# Nanobody mutations against the aclP carrier domain

The target was the carrier domain of the nonribosomal peptide synthetase aclP from Aspergillus oryzae.

Target sequence: SPMEKLVGDAFRDILQLGKDVALHTHSSFRELGGHSLLQLLLATRISQGVNRQVPLYVVAQHDRIDHLAAAIDSGL

Starting nanobody, numbered sequentially: QVQLQESGGGLVQAGGSLRLSCAASAANFRLYIMGWYRQAPGKERAAAAAAEDEDNAVAADSVKGRFTISRDNAKNTVYLQMNSLKPEDTAVYYCAAFDRSPTGIMYWGQGTQVTVSS

Modelled complex:
């Protein structure tokens, strides 16, 4: 989905993943090397991309691309 | 190898302000994500603020609007300006540097105590 692409692009940018690294809808931020410091940056990058504030707790509670995209789409 | 040394902690009354500094010894300092973590008594260490570069910085929800992280890449220094301090901000504050290279190494300072009295 478009939101899943936005989230996946943010994962790739924050984690500095190469374009050859496959991202799937079930990919986990923490399994790809994320942690709380990077979650702060992720929340900011996603907020910029959707042009609204996405709170840190939303990012922290929805670690997979699909779960986070769905949370953002639902207005969280 | 990166070495980090915090300074500026201390005792302050609620509503007051403190500015923490962290001096880093690092080649290519500008490539590190710099951050401040804090660990309150009985709690786990948690990220309070992060600065990807001089223009991209963010604070955690719990301190948003009160804490501001900044960095000076020319001086290899990162700062945390803490305003409107509350007793719940009492914690040891740690400077951190994260290397986004394949090694993924997080470097830590020794920590500086901040105590906010009511």
């Amino acid at each position: 989905s478009p939101m899943e692409k936005l989230v996946g692009d943010a994962f790739r940018d924050i984690l500095q993943l190469g374009k050859d690294v496959a991202l799937h809808t079930h990919s986990s931020f923490r399994e790809l090397g994320g942690h709380s410091l990077l979650q702060l940056l992720l929340a900011t990058r996603i907020s910029q991309g959707v042009n609204r504030q996405v709170p840190l707790y939303v990012v922290a509670q929805h670690d997979r691309i699909d779960h986070l995209a769905a949370a953002i789409d639902s207005g969280l | 190898q990166v070495q980090l040394q915090e300074s500026g902690g201390g005792l302050v009354q609620a509503g007051g302000s403190l500015r923490l500094s962290c001096a880093a010894s690092a080649a290519n300092f500008r490539l590190y994500i710099m951050g401040w973590y804090r660990q309150a008594p009985g709690k786990e260490r948690a990220a309070a603020a992060a600065a990807e570069d001089e223009d991209n910085a963010v604070a955690a929800d719990s301190v948003k609007g009160r804490f501001t992280i900044s960095r000076d890449n020319a001086k290899n220094t990162v700062y945390l300006q803490m305003n409107s301090l509350k007793p719940e901000d009492t914690a040891v504050y740690y400077c951190a540097a994260f290397d986004r290279s394949p090694t993924g190494i997080m470097y830590w300072g020794q920590g500086t105590q901040v105590t906010v009295s009511s």

All structures and outcomes here were computed, and none came from a binding experiment.

## Round 1: p.Glu52Thr + p.Asn56Arg + p.Val58Ile

These CDR2 mutations were predicted to be strongly deleterious, and no reliable complex emerged. In the starting design, Glu52 formed a salt bridge with target Arg45, Asn56 grazed target Gln48, and Val58 rested on target Leu40. Removing an acid and adding a base near Arg45 may have hurt, as may the extra bulk at 58.

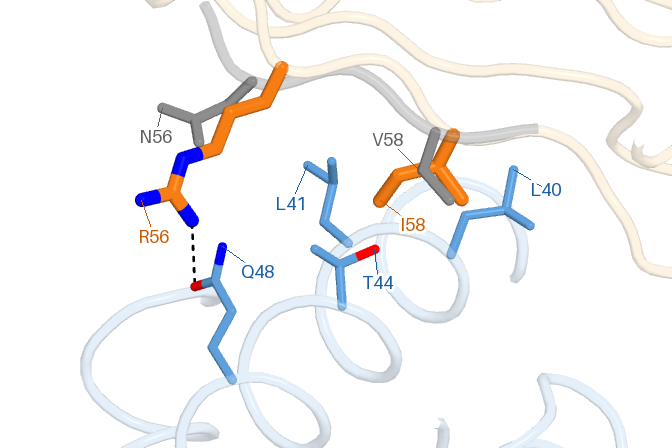
Binder p.Val58Ile and p.Asn56Arg with target Leu40, Leu41, Thr44 and Gln48 (old side chains gray, new ones orange, target blue). These views use one predicted model apiece and draw its polar contacts as dashes; the text follows the consensus of the predictions, so the two can differ.

## Round 2: p.Ile33Leu + p.Val58Ala + p.Arg100Leu

This variant greatly underperformed in silico and could not be placed with confidence. Ile33 in CDR1 had lain against target Leu37 and Leu41, while Arg100 in CDR3 hydrogen-bonded to the target's Ile14 backbone. A leucine side chain cannot make that bond, one possible cause among several.

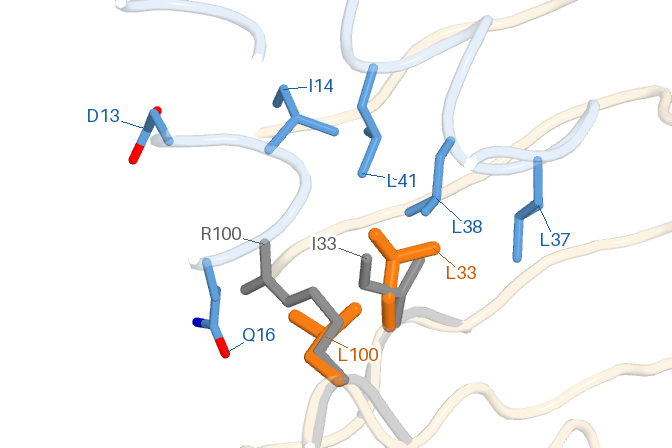
Binder p.Ile33Leu and p.Arg100Leu, overlaid on the earlier pose, with target Ile14, Gln16, Leu37 and Leu41.

## Round 3: p.Gly35Asp + p.Phe98Leu

Predicted binding was much weaker, with no dependable pose. Gly35 in CDR1 had just reached target Leu37, so aspartate probably pushed charge toward a hydrophobic surface. Leucine at 98 also removed the CDR3 ring that had covered target His35 and Leu38.

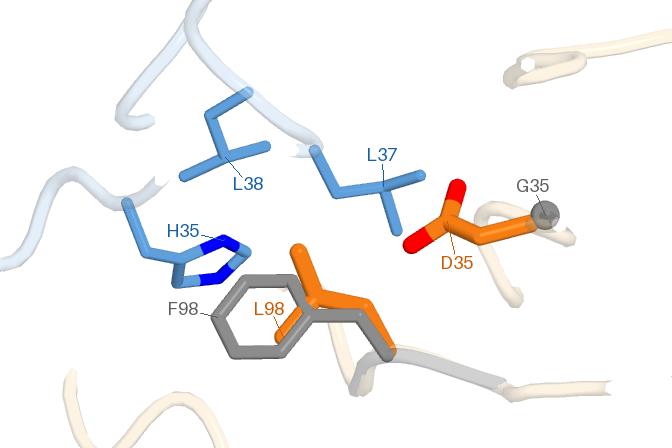
Binder p.Phe98Leu and p.Gly35Asp, overlaid on the earlier pose, with target His35, Leu37 and Leu38.

## Round 4: p.Glu52Lys + p.Val58Ala

The pair was far superior by the score and replaced the starting sequence as the working design. Position 52 traded its salt bridge with target Arg45 for one with target Asp13, while still leaning on Leu41. Although smaller than valine, Ala58 touched both target Leu40 and Leu41, suggesting a closer approach to the helix. Framework Ala47 also reached Leu40, and Arg100 gained a hydrogen bond to target Gln16. Either mutation could have driven the gain.

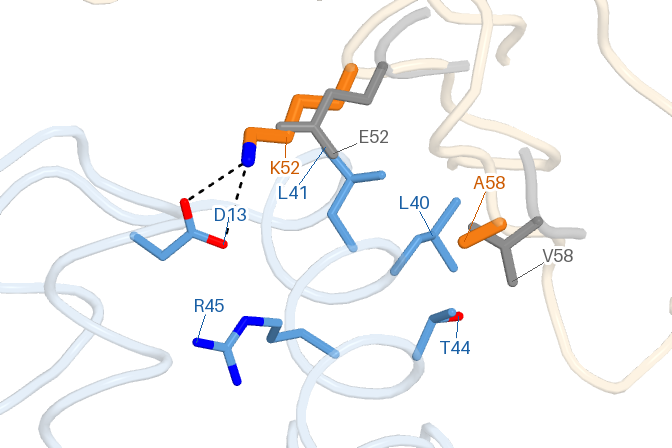
Binder p.Val58Ala and p.Glu52Lys with target Asp13, Leu40, Leu41 and Arg45.

## Round 5: p.Ala57Thr + p.Phe98Tyr + p.Met106Glu

Together these were predicted to weaken binding greatly. Thr57 stayed peripheral and Tyr98 kept the old ring's contacts, but Glu106 in CDR3 only skimmed target Leu37, where methionine had packed. Binder Ile33 lost Leu37 too, and framework Tyr37 lost its bond to that residue's backbone. A carboxylate beside this leucine was the likeliest problem.

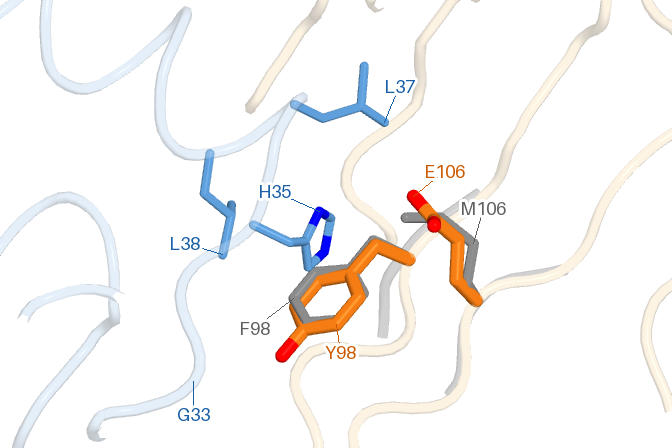
Binder p.Phe98Tyr and p.Met106Glu with target His35, Leu37 and Leu38.

## Round 6: p.Ala58Ser + p.Ala59Gly

The variant was inferior by the score. Ser58 kept alanine's packing and added hydrogen bonds to target Thr44 and the Leu40 backbone, while position 59 remained marginal. The contacts did not explain the loss, though desolvating a hydroxyl or loosening CDR2 with glycine could have carried a cost.

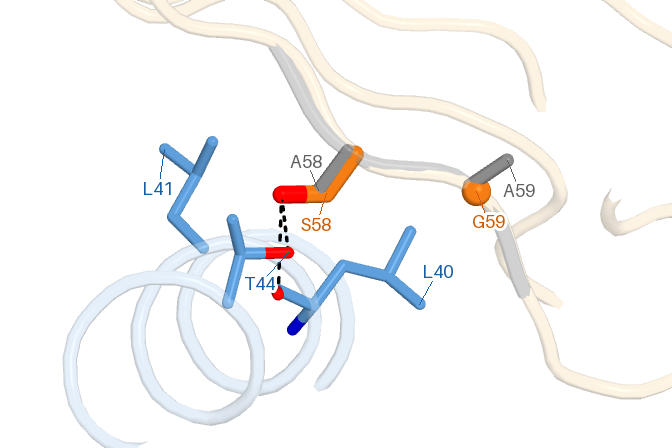
Binder p.Ala58Ser and p.Ala59Gly with target Leu40, Leu41 and Thr44.

## Round 7: p.Ile33Val + p.Asn56Phe + p.Phe98Tyr

This combination outperformed the working design in silico and took its place. Val33 added target Leu38 to its contacts with Leu37 and Leu41. Where asparagine had hardly met Leu41, Phe56 spread across target Leu41, Thr44 and Arg45, as suits a broad ring on a helix face. Tyr98 hydrogen-bonded to the target's Gly33 backbone, and Arg100 to the Asp13 backbone. Tyr98 had lacked that bond in round 5, so its value seemed to depend on context.

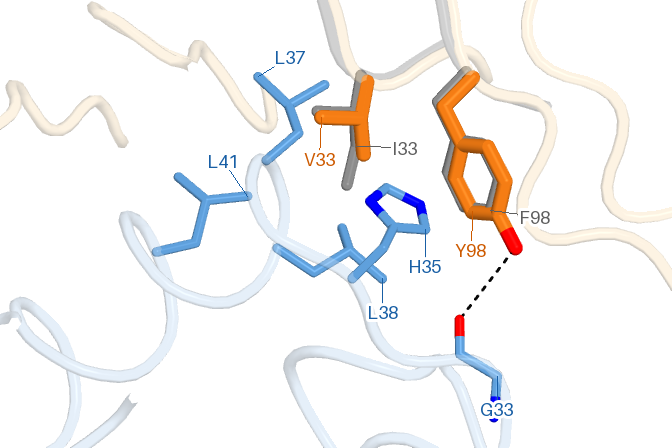
Binder p.Phe98Tyr and p.Ile33Val with target Gly33, His35, Leu37, Leu38 and Leu41.

## Round 8: p.Lys52Arg + p.Ala58Trp + p.Met106Leu

Predicted binding fell sharply, and the complex became uncertain. Arginine preserved the charge that had paired with target Asp13, and leucine offered a shorter, branched replacement for methionine against target His35 and Leu37. Tryptophan was the most drastic change and probably overfilled alanine's space beside target Leu40, Leu41 and Thr44.

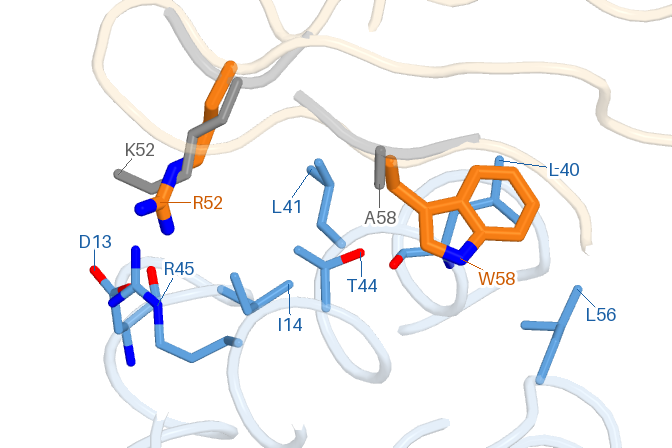
Binder p.Ala58Trp and p.Lys52Arg, overlaid on the earlier pose, with target Asp13, Leu40, Leu41 and Thr44.

## Round 9: p.Ala59Val + p.Asp99Leu + p.Thr103Asn

These mutations were predicted to be beneficial and were carried forward. Val59, like alanine, only brushed target Leu40, and CDR3 positions 99 and 103 made no lasting target contact before or after. Arg100 gained packing on target Leu38 but lost its hydrogen bond to Gln16. Direct contacts left the gain unexplained, although CDR3 may have settled differently.

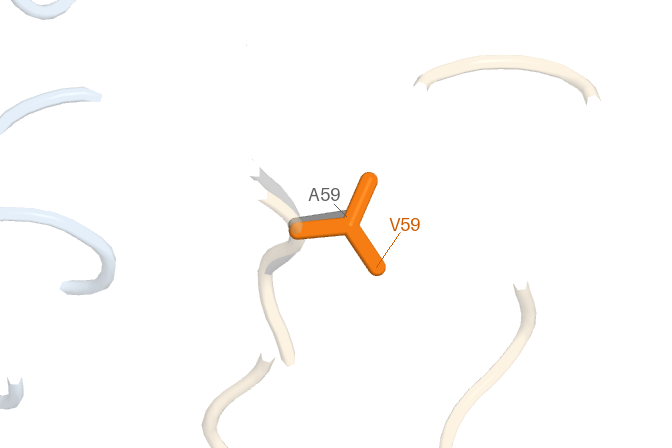
Binder p.Ala59Val, with no target residue near enough to draw.

## Round 10: p.Ala58His + p.Arg100His

The two histidines were far inferior by the score. His58 hydrogen-bonded to target Thr44 but left Leu41, and His100 bonded to the target backbone at Ile14 and Leu15 instead of Asp13 and Ile14. Binder Ala47 lost target Leu37 and Leu40, and Tyr98 lost its Gly33 bond, suggesting that a ring at 58 wedged the surfaces apart.

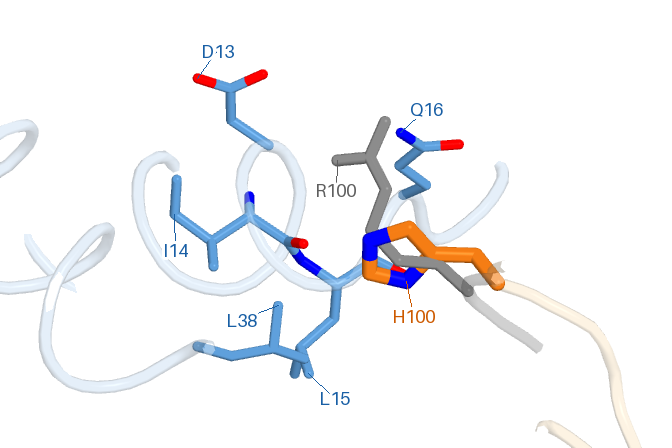
Binder p.Arg100His with target Asp13, Ile14, Leu15, Gln16 and Leu38.

## Round 11: p.Phe56Leu + p.Tyr98Phe + p.Arg100Glu

Predicted binding was far weaker. Leu56 retained phenylalanine's partners, but Phe98 lost the target Gly33 bond and the Leu38 contact. Glu100 kept only target Gln16, giving up arginine's other packing and its backbone bonds. A carboxylate cannot donate hydrogen bonds to carbonyls, and nearby target Asp13 may have repelled it.

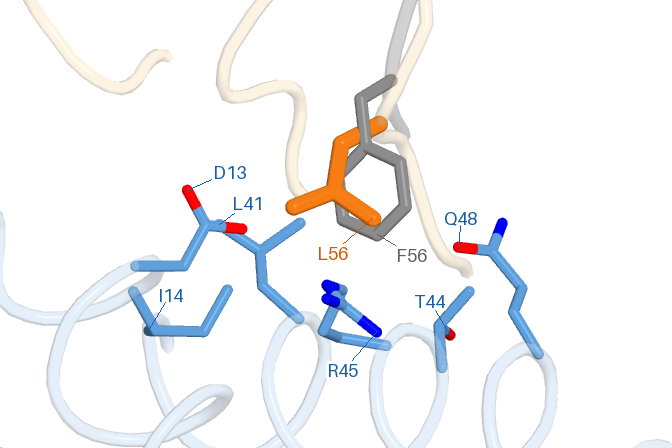
Binder p.Phe56Leu with target Leu41, Thr44 and Arg45.

## Round 12: p.Ala58Ile + p.Met106His

This pair underperformed badly in silico. Ile58 held target Leu40 but lost Leu41 and Thr44. His106 left target Leu37 for Leu38 and a bond to the Gly33 backbone. Despite new contacts around target Asp13 and Gln16, binder Val33 lost Leu37 and Leu41, and Tyr37 lost its bond to target Ser36. The nanobody apparently shifted off the central leucines.

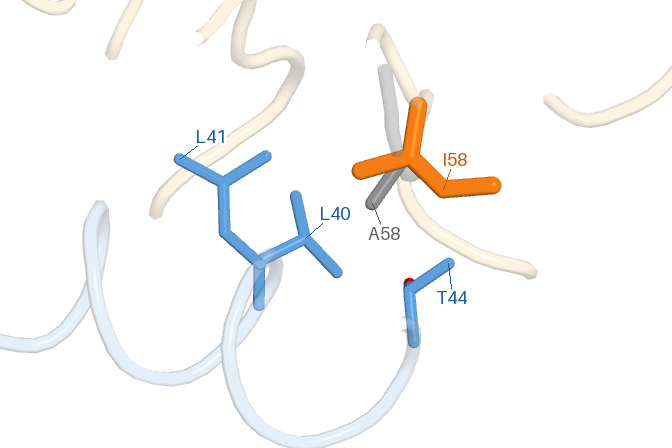
Binder p.Ala58Ile with target Leu40, Leu41 and Thr44.

## Round 13: p.Ala50Leu + p.Tyr98Ser

The changes were predicted to be highly deleterious and gave no trustworthy pose. Ala50 in CDR2 had nestled among target Leu37, Leu40 and Leu41, probably leaving little room for leucine. Serine at 98 was too short to replace a ring that covered target His35 and Leu38 and reached Gly33.

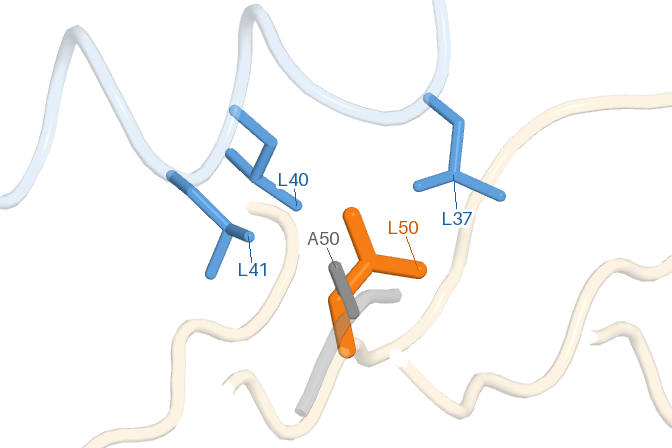
Binder p.Ala50Leu with target Leu37, Leu40 and Leu41.

## Round 14: p.Lys52Glu + p.Ala57Ser + p.Arg100Lys

Predicted binding was weaker. Lys52 no longer showed its salt bridge in the working design, and Glu52 likewise only packed on target Leu41. Ser57 stayed at the rim. Lys100 preserved the charge but retained only target Gln16, and Tyr98 lost its Gly33 bond. Arginine's guanidinium, with its multiple donors, therefore seemed to offer more than charge.

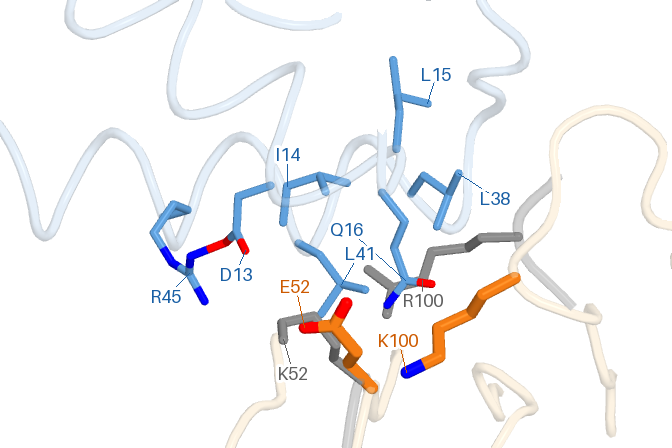
Binder p.Arg100Lys and p.Lys52Glu with target Asp13, Ile14, Gln16 and Leu41.

## Round 15: p.Val33Met + p.Ala58Leu

The variant was greatly inferior by the score, with no credible docking. Val33 had fitted against target Leu37, Leu38 and Leu41, and Ala58 against Leu40, Leu41 and Thr44. Both replacements were hydrophobic but longer, so crowding was a plausible cause.

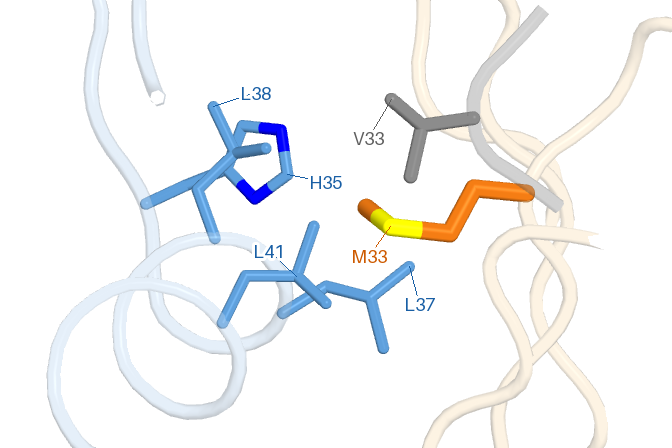
Binder p.Val33Met with target His35, Leu37, Leu38 and Leu41.

## Round 16: p.Gly35Val + p.Tyr98Phe

These were predicted to weaken binding severely, and the pose was unresolved. Phe98 lacked the hydroxyl for bonding to target Gly33, but earlier designs had docked with phenylalanine. Suspicion thus fell on Val35, which may have occupied space that glycine left for target Leu37.

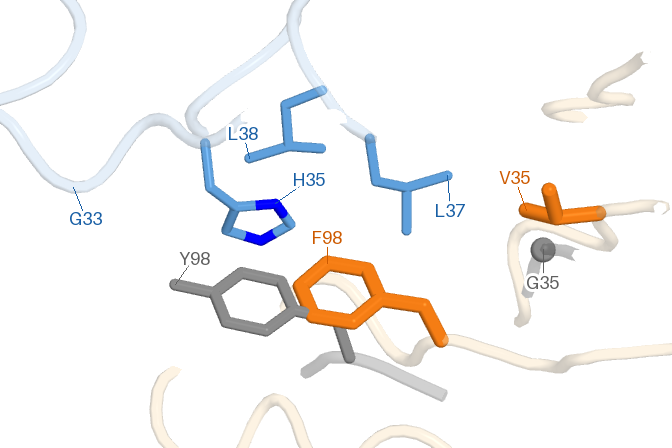
Binder p.Tyr98Phe and p.Gly35Val with target Gly33, His35, Leu37 and Leu38.

## Round 17: p.Val33Ile + p.Val59Pro

This variant underperformed in silico. Ile33 touched the same target leucines as valine, and Pro59 remained marginal near target Leu40. However, Tyr98 lost its bond to target Gly33, and Arg100 came away from target Leu38. The extra carbon at 33 or proline's rigid backbone may have nudged the fit.

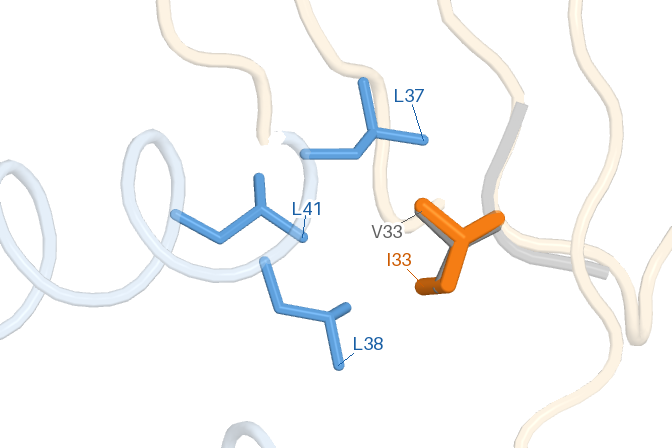
Binder p.Val33Ile with target Leu37, Leu38 and Leu41.

## Round 18: p.Val33Leu + p.Val59Ile + p.Met106Asn

Predicted binding was much weaker. Leu33 kept only target Leu41, Ile59 stayed peripheral, and Asn106 hydrogen-bonded to target His35 but abandoned Leu37. Framework bonds from Tyr37 to target Ser36 and from Asp61 to the target Leu56 backbone also disappeared. New polar contacts apparently could not repay the lost packing around Leu37.

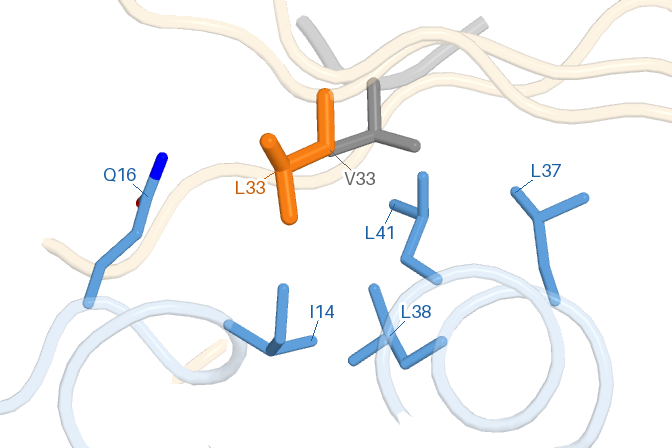
Binder p.Val33Leu with target Leu37, Leu38 and Leu41.

## Round 19: p.Gly35Leu + p.Phe56Leu + p.Ala58Leu

The three leucines were predicted to be strongly deleterious, leaving no convincing complex. Leu56 had preserved the contacts with target Leu41, Thr44 and Arg45 in round 11. Added bulk at 35 and 58, facing target Leu37 and Leu40 respectively, was the more likely cause.

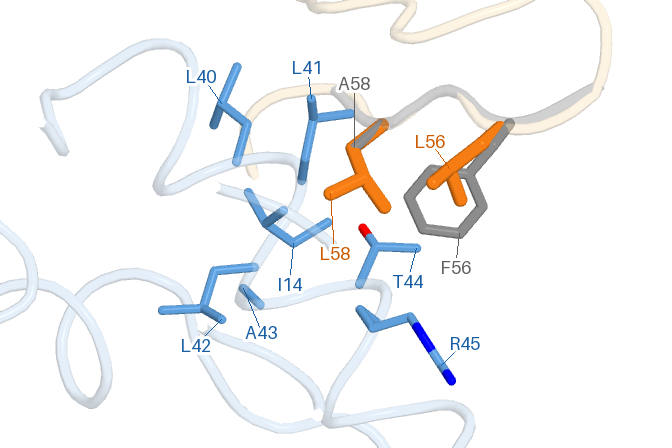
Binder p.Phe56Leu and p.Ala58Leu, overlaid on the earlier pose, with target Leu40, Leu41, Thr44 and Arg45.

## The resulting design and the target's preferences

The best design came from round 9 and combined p.Ile33Val + p.Glu52Lys + p.Asn56Phe + p.Val58Ala + p.Ala59Val + p.Phe98Tyr + p.Asp99Leu + p.Thr103Asn. It was far superior to the start by the score, and its interface was modelled with confidence.

Final sequence: QVQLQESGGGLVQAGGSLRLSCAASAANFRLYVMGWYRQAPGKERAAAAAAKDEDFAAVADSVKGRFTISRDNAKNTVYLQMNSLKPEDTAVYYCAAYLRSPNGIMYWGQGTQVTVSS

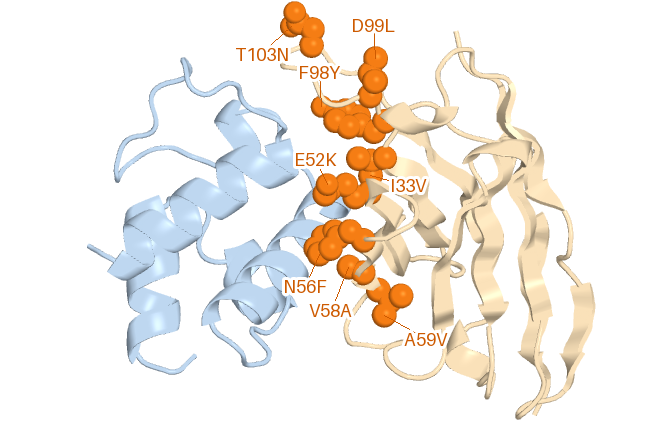
The final complex, with the target pale blue, the binder pale orange and side chains differing from the start as orange spheres.

No mutation was tested alone, so preferences at individual positions remained inferences. The predictions favored a compact, nonpolar binder surface over target Leu37, Leu38, Leu40 and Leu41, built from Val33, Gly35, Ala47, Ala50 and Ala58, with flexible Met106 covering Leu37.

Around that center they favored long or aromatic side chains: Lys52 on target Leu41, Phe56 across Thr44 and Arg45, Tyr98 over His35 and bonded to Gly33, and Arg100 bonded to the Asp13 and Ile14 backbone. Framework Tyr37, Asp61 and Lys64, never mutated, supplied hydrogen bonds to target Ser36, Leu56 and Gln53, respectively.

The predictions argued against extra bulk at binder positions 33, 35, 50 and 58, polar replacements for Met106, and losing the ring at 98 or the arginine at 100. Above all, they disfavored gaining hydrogen bonds at the expense of close packing on the target's leucines.